A tryptophan on one of the target's helices was the landmark of this site, with several side chains of the starting 72-residue minibinder gathered around it. The target was the Nudix hydrolase domain of chloroplastic Nudix hydrolase 27 from Arabidopsis thaliana. All structures and binding effects described here were computed, not measured.

Target sequence: GYRKNVGICLVSPCRKIFTASKIHIPDTWQMPQGGADEGEDLRNAAFRELREETGVTSAEFIAEIPNWLTYDFPREVKDKLNRKWRTSYKGQAQKWFLFKFTGKEEEINLLGDGTAKPEFKVWSWMLPEQVIEHAVYFKRPVYEHVIK

Starting binder: MDEEEILRVFREAGFNEKEIRRLPFILQSEVVRRLREISGRISPELYERALAYSRGRQKQAFREEGLDEYLG

The predicted pose of the binder on its target:
Amino acid sequence: GYRKNVGICLVSPCRKIFTASKIHIPDTWQMPQGGADEGEDLRNAAFRELREETGVTSAEFIAEIPNWLTYDFPREVKDKLNRKWRTSYKGQAQKWFLFKFTGKEEEINLLGDGTAKPEFKVWSWMLPEQVIEHAVYFKRPVYEHVIK
Amino acid sequence: MDEEEILRVFREAGFNEKEIRRLPFILQSEVVRRLREISGRISPELYERALAYSRGRQKQAFREEGLDEYLG
Repeated sequence: GYRKNVGICLVSPCRKIFTASKIHIPDTWQMPQGGADEGEDLRNAAFRELREETGVTSAEFIAEIPNWLTYDFPREVKDKLNRKWRTSYKGQAQKWFLFKFTGKEEEINLLGDGTAKPEFKVWSWMLPEQVIEHAVYFKRPVYEHVIK
Repeated sequence: MDEEEILRVFREAGFNEKEIRRLPFILQSEVVRRLREISGRISPELYERALAYSRGRQKQAFREEGLDEYLG
């Protein structure tokens, strides 16, 4: 099966897209994403992930991007998940949500809401084409679909 | 402050000490299943904080195992 995941395309009033670089993976930029809990409303999961990872709560729902978007894990990743978590996930199935940022930039805090260790070290507002350009190769097809 | 209260929630939900030490390696779907069984006996806020705690522990384990690029 696929691990259920939500992704957030957070757009500024200037139509740029929120991205952040992970602490432990050099020069990788991504839009916020994370696993959805079983039974959790997916829009609420997206708000939760955004808050947990970036501290942002001033976001207005605009749209749900239609269709689940998937990517497969490499064999090495699947093998480790099987060994350590005893699961046979093939990859992730992501539901993407478009939100508009309605707060002040001071609200953005990569320490998040205090529920987990920080995931990101730096954030940026990027033009849509920059988001695609900086995305890791296996996420680009998903991002191209989301950003259109 | 909040960690000890959260760990008591996991114990009430039936997690033994071995499982608590290995919490980062227990799938979130299993955590949800067990915590739901006691959700009516704890506040909604505490329930959500317990879920957030297990999500955070799992994310850190993904990072330590080199999986973060793909899952997180």

## Step 1: F25W and L67W

With F25W and L67W introduced, binding was predicted to weaken sharply. Binder Phe25 had rested against target Lys84 and Trp85, and binder Leu67 among target Val77, Lys80, Leu81 and Trp85. No reliable complex emerged, perhaps because a bulky indole did not fit, and the starting binder remained the working design.

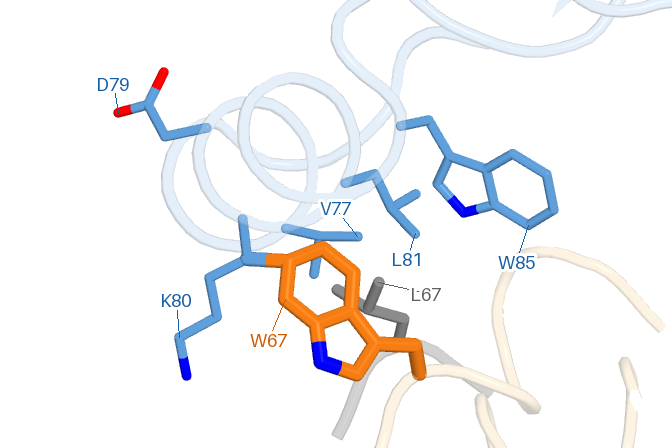
L67W beside target Val77, Lys80, Leu81 and Trp85, with the old side chain gray, the new one orange and the target blue. Only one of the repeated predictions is pictured each time, with dashes for its possible hydrogen bonds; the description keeps to bonds found in a majority of the models.

## Step 2: F25Y and E69I

When F25Y and E69I were assessed, the binder was predicted to outperform the working design, and both were kept. Binder Tyr25 preserved the packing on target Lys84 and Trp85. Binder Ile69 touched target Ile25 and Thr28, where glutamate had touched Ile25 and Phe138. Removing a charge from this largely nonpolar patch may have helped, though neither replacement was tested alone.

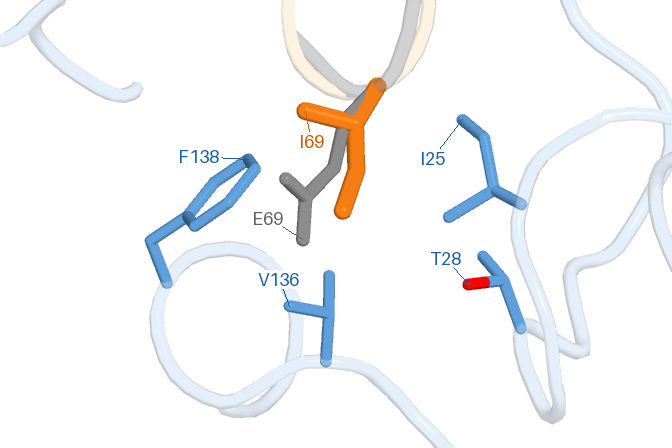
E69I among target Ile25, Thr28, Val136 and Phe138.

## Step 3: L27P and I69L

L27P and I69L left predicted engagement comparable to the working design and were not kept. Binder Pro27 gave up leucine's contacts with target Trp85 and Thr87, while binder Leu69 held target Ile25 and traded Thr28 for Phe138. Either aliphatic side chain seemed acceptable at 69.

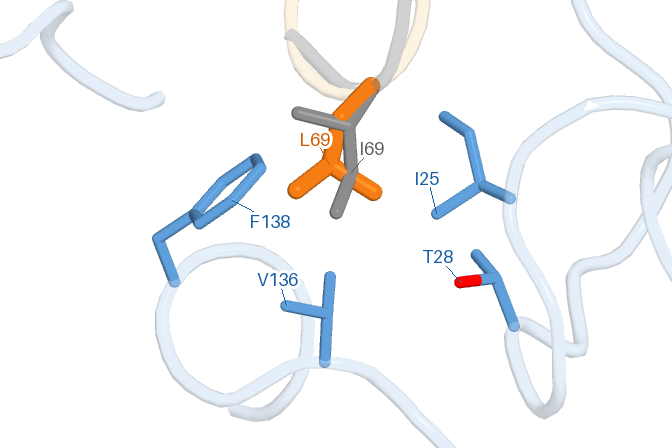
I69L among target Ile25, Thr28, Val136 and Phe138.

## Step 4: Q60E and L67V

Introducing Q60E and L67V was predicted to weaken binding greatly, and both were dropped. No dependable binding mode was found. Binder Gln60 had only grazed target Lys117, so suspicion fell on position 67, where the shorter valine might have fitted poorly between target Val77 and Trp85.

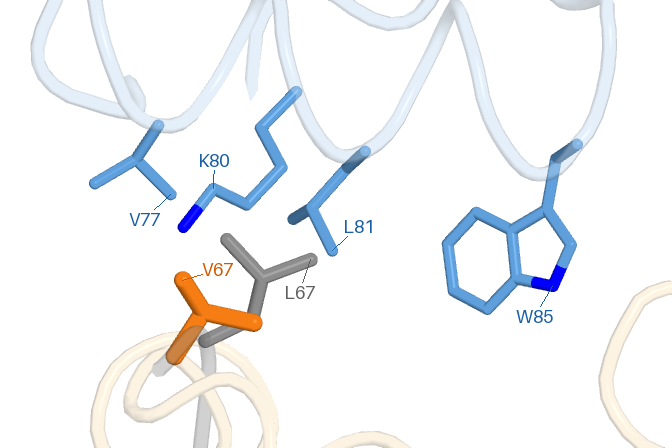
L67V beside target Val77, Lys80, Leu81 and Trp85.

## Step 5: F62Y and R63T

Assessed with F62Y and R63T, the binder was predicted to fall far below the working design, which stayed unchanged. Binder Phe62 had packed against target Arg3 and Trp85, while binder Arg63 touched target His24 and hydrogen-bonded to the Pro118 backbone. Either the added hydroxyl or threonine's short reach could explain why the complex became uncertain.

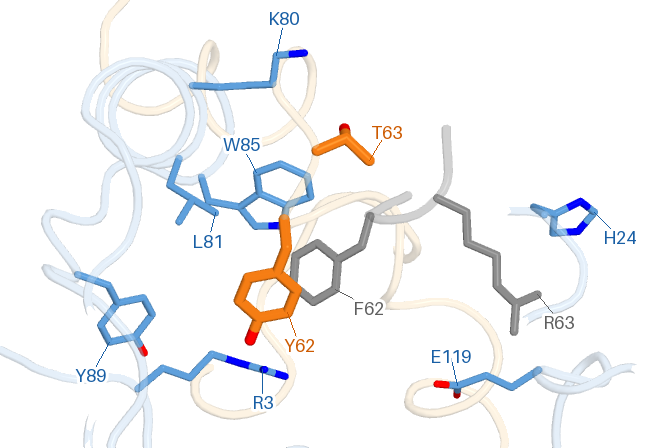
F62Y and R63T laid onto the earlier design's pose, near target Arg3, His24, Trp85 and Glu119.

## Step 6: Y25L and L27A

Y25L and L27A reduced predicted engagement and were discarded. Binder Leu25 still touched target Trp85 but lost Lys84, and binder Ala27 made no lasting contact. Since step 3 had tolerated losing the contacts of binder Leu27, removal of the aromatic ring at 25 was the likelier cause.

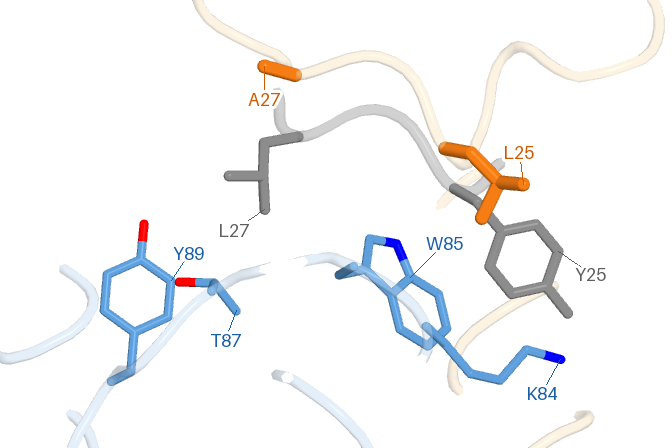
Y25L and L27A near target Lys84, Trp85 and Thr87.

## Step 7: R22A and R55N

With R22A and R55N, binding was expected to weaken, and neither was retained. Binder Arg55 had formed salt bridges with target Asp37 and Glu52, despite the nearby positive Arg48. The short, neutral asparagine merely brushed Asp37, a plausible cost. Binder Ala22 gained contact with target Trp85, but binder Pro24, Tyr25 and Leu27 lost theirs.

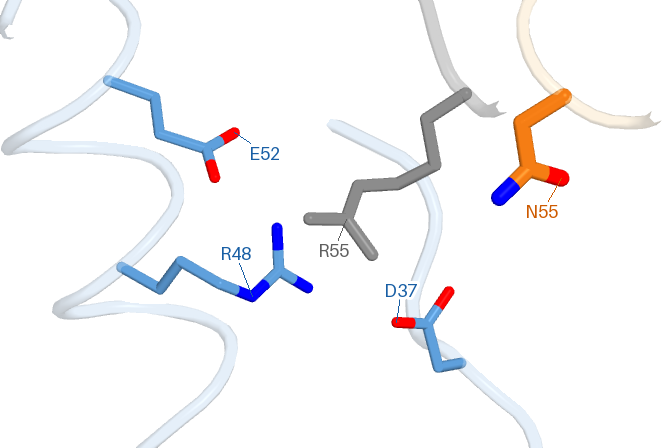
R55N near target Asp37, Arg48 and Glu52.

## Step 8: I26W and L51K

Assessment of I26W and L51K predicted performance like that of the working design, which stayed in place. Before and after, binder position 26 only skimmed target Trp85, and position 51 target Asp37. Neither the larger ring nor the added charge found a close partner.

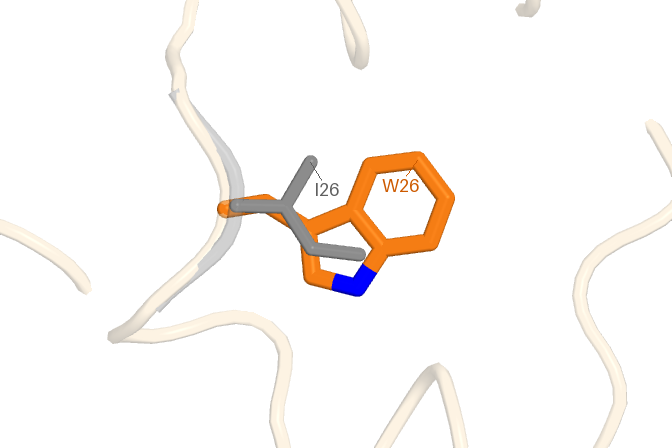
I26W, with no target residue close enough to be drawn.

## Step 9: E65V and L67F

Predicted engagement fell steeply with E65V and L67F, and both were set aside. Binder Glu65 had formed salt bridges with target Lys80 and Lys84, which valine could not supply. Phenylalanine may also have crowded the space that binder Leu67 occupied. Without a credible complex, neither explanation could be checked.

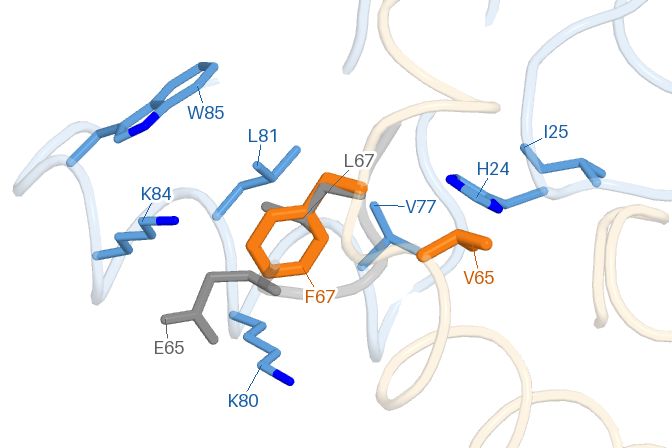
L67F and E65V near target Val77, Lys80, Leu81, Lys84 and Trp85.

## Step 10: F62A and D68E

Once F62A and D68E were introduced, binding was predicted to weaken, so neither was carried forward. Binder Ala62 lost target Arg3 and scarcely reached Trp85. Binder Glu68 kept the salt bridge to target Lys22 and added contact with Ile25, but remained near the like-charged Glu119. The missing phenyl ring seemed the more probable cost.

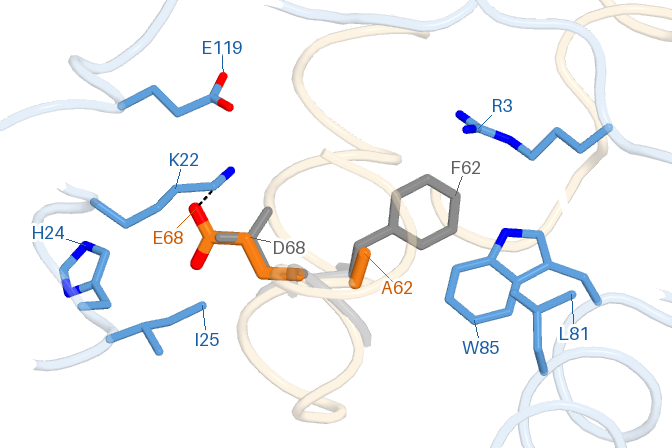
D68E and F62A near target Arg3, Lys22, Ile25, Trp85 and Glu119.

## Step 11: L27M and L67W

Assessed together, L27M and L67W were predicted to underperform the working design badly and were dropped. As in step 1, tryptophan at binder position 67 came with no trustworthy complex. Valine and phenylalanine had fared similarly, suggesting that the surface around target Leu81 required leucine's particular shape, although each was paired with another replacement.

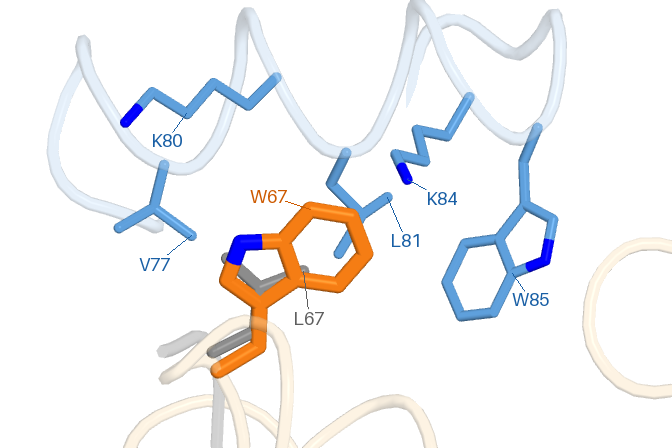
L67W beside target Val77, Lys80, Leu81, Lys84 and Trp85.

## Step 12: R55L and F62L

The predicted effect of R55L and F62L was a large loss of engagement, and neither was kept. They removed both the binder's charge facing target Asp37 and Glu52 and its ring against target Arg3 and Trp85. Earlier variants lacking one of these had still docked, but this one found no convincing placement.

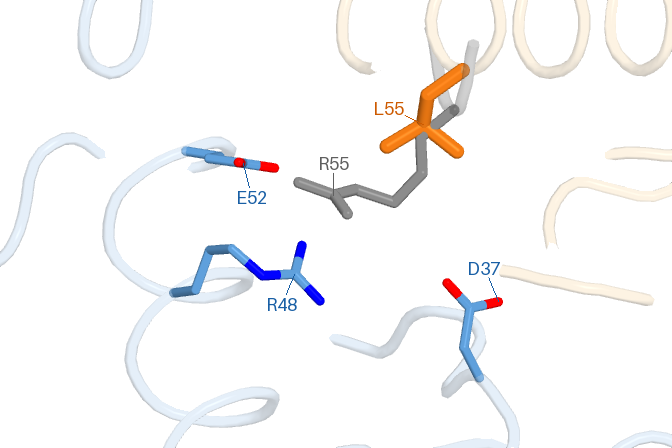
R55L near target Asp37, Arg48 and Glu52.

## Step 13: Q28R and G72N

With Q28R and G72N in the binder, binding was predicted to improve, and both joined the working design. Binder Arg28 replaced a hydrogen bond to target Asp37 with a salt bridge, while binder Asn72 kept the backbone hydrogen bond to target Gln30. Elsewhere, binder Arg63 traded target Pro118 for a salt bridge with Glu119, and binder Gln58 hydrogen-bonded to target Arg3. Better charge pairing may have outweighed the loss of binder Leu27's contacts.

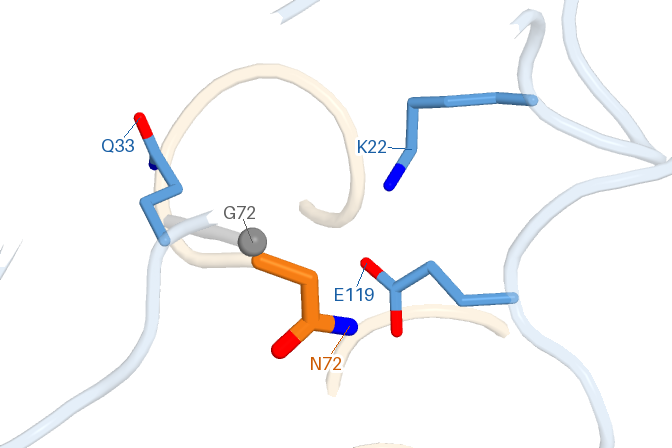
G72N near target Lys22, Gln33 and Glu119.

## Step 14: V9A and G56S

When V9A and G56S were assessed, the binder was predicted to surpass the working design, and both were adopted. Binder position 9 had no lasting target contact either way. Binder Ser56 packed against target Ala116, which glycine had hardly reached, and binder Arg49 gained contact with target Thr115. A closer fit to this loop may explain the gain, though an indirect effect of V9A remained possible.

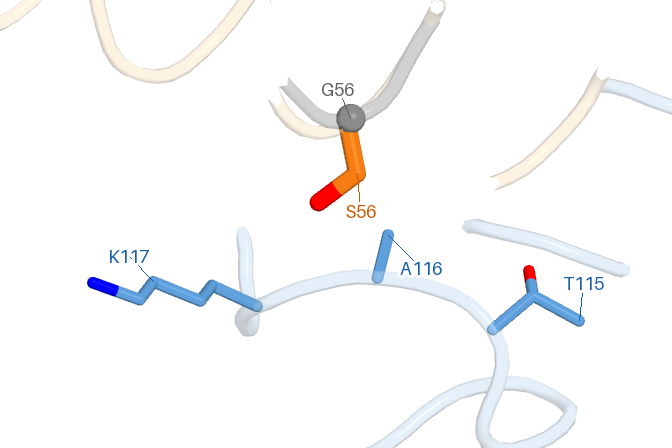
G56S beside target Thr115, Ala116 and Lys117.

## Step 15: S29A and F62I

S29A and F62I greatly reduced predicted engagement and were discarded. Binder Ser29 had made only glancing contact with target Glu38, pointing to position 62 as the reason no reliable complex formed. Lost packing alone was an incomplete explanation, since the alanine variant had still docked. Isoleucine's branched shape may have been an added obstacle.

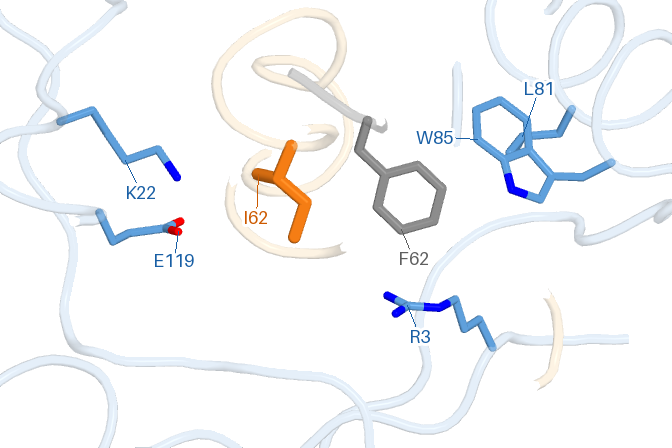
F62I laid onto the earlier design's pose, near target Arg3, Leu81 and Trp85.

## Step 16: A52Y and E65I

On introducing A52Y and E65I, binding was predicted to weaken severely, and neither was kept. Binder Tyr52 reached beyond target Thr115 to Glu52, Asp113 and Ala116, hydrogen-bonding to Asp113. Binder Ile65 still touched target Lys80 and Trp85 but lost the salt bridges to Lys80 and Lys84, while binder Leu67 slipped off Trp85. As in step 9, losing the acid may have been costly.

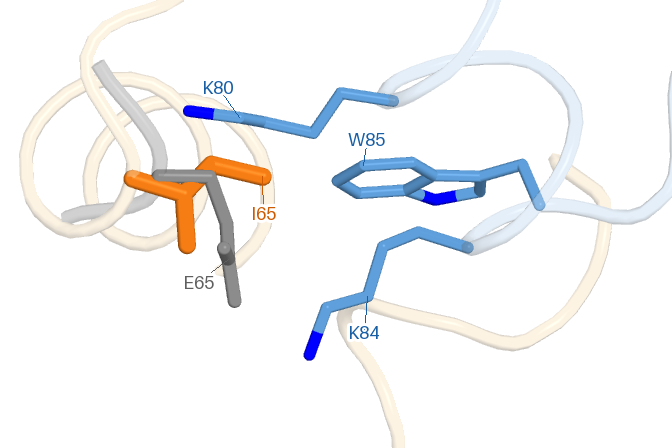
E65I beside target Lys80, Lys84 and Trp85.

## The resulting design

The best design came from step 14 and carried V9A, F25Y, Q28R, G56S, E69I and G72N. It was predicted to bind far better than the starting binder, with a confidently modelled interface.

Final binder: MDEEEILRAFREAGFNEKEIRRLPYILRSEVVRRLREISGRISPELYERALAYSRSRQKQAFREEGLDIYLN

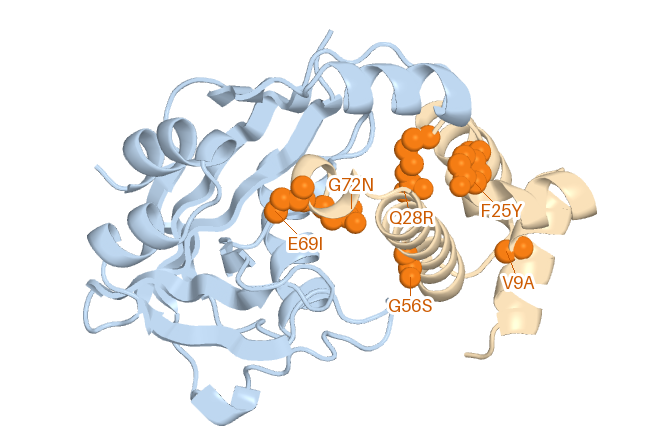
The final complex, with the target pale blue, the binder pale orange and side chains that differ from the start as orange spheres.

## What the target wanted

Because replacements came in pairs, preferences at single positions remained inferences. The predictions favored surrounding target Trp85 with an aromatic residue at binder position 25, phenylalanine at 62 and leucine at 67. An aliphatic residue at 69 suited target Ile25 and Phe138. Binder Tyr70 and Leu71, never varied, added packing on target Phe73 and backbone hydrogen bonds.

Around this core, the predictions favored complementary charges: binder Arg28 and Arg55 facing target Asp37, binder Arg63 facing target Glu119, and binder Glu65 between target Lys80 and Lys84. A small serine at binder position 56 suited the target's Ala116 loop. The changes to avoid were resizing binder Leu67, replacing Phe62, and removing the charge from Arg55 or Glu65.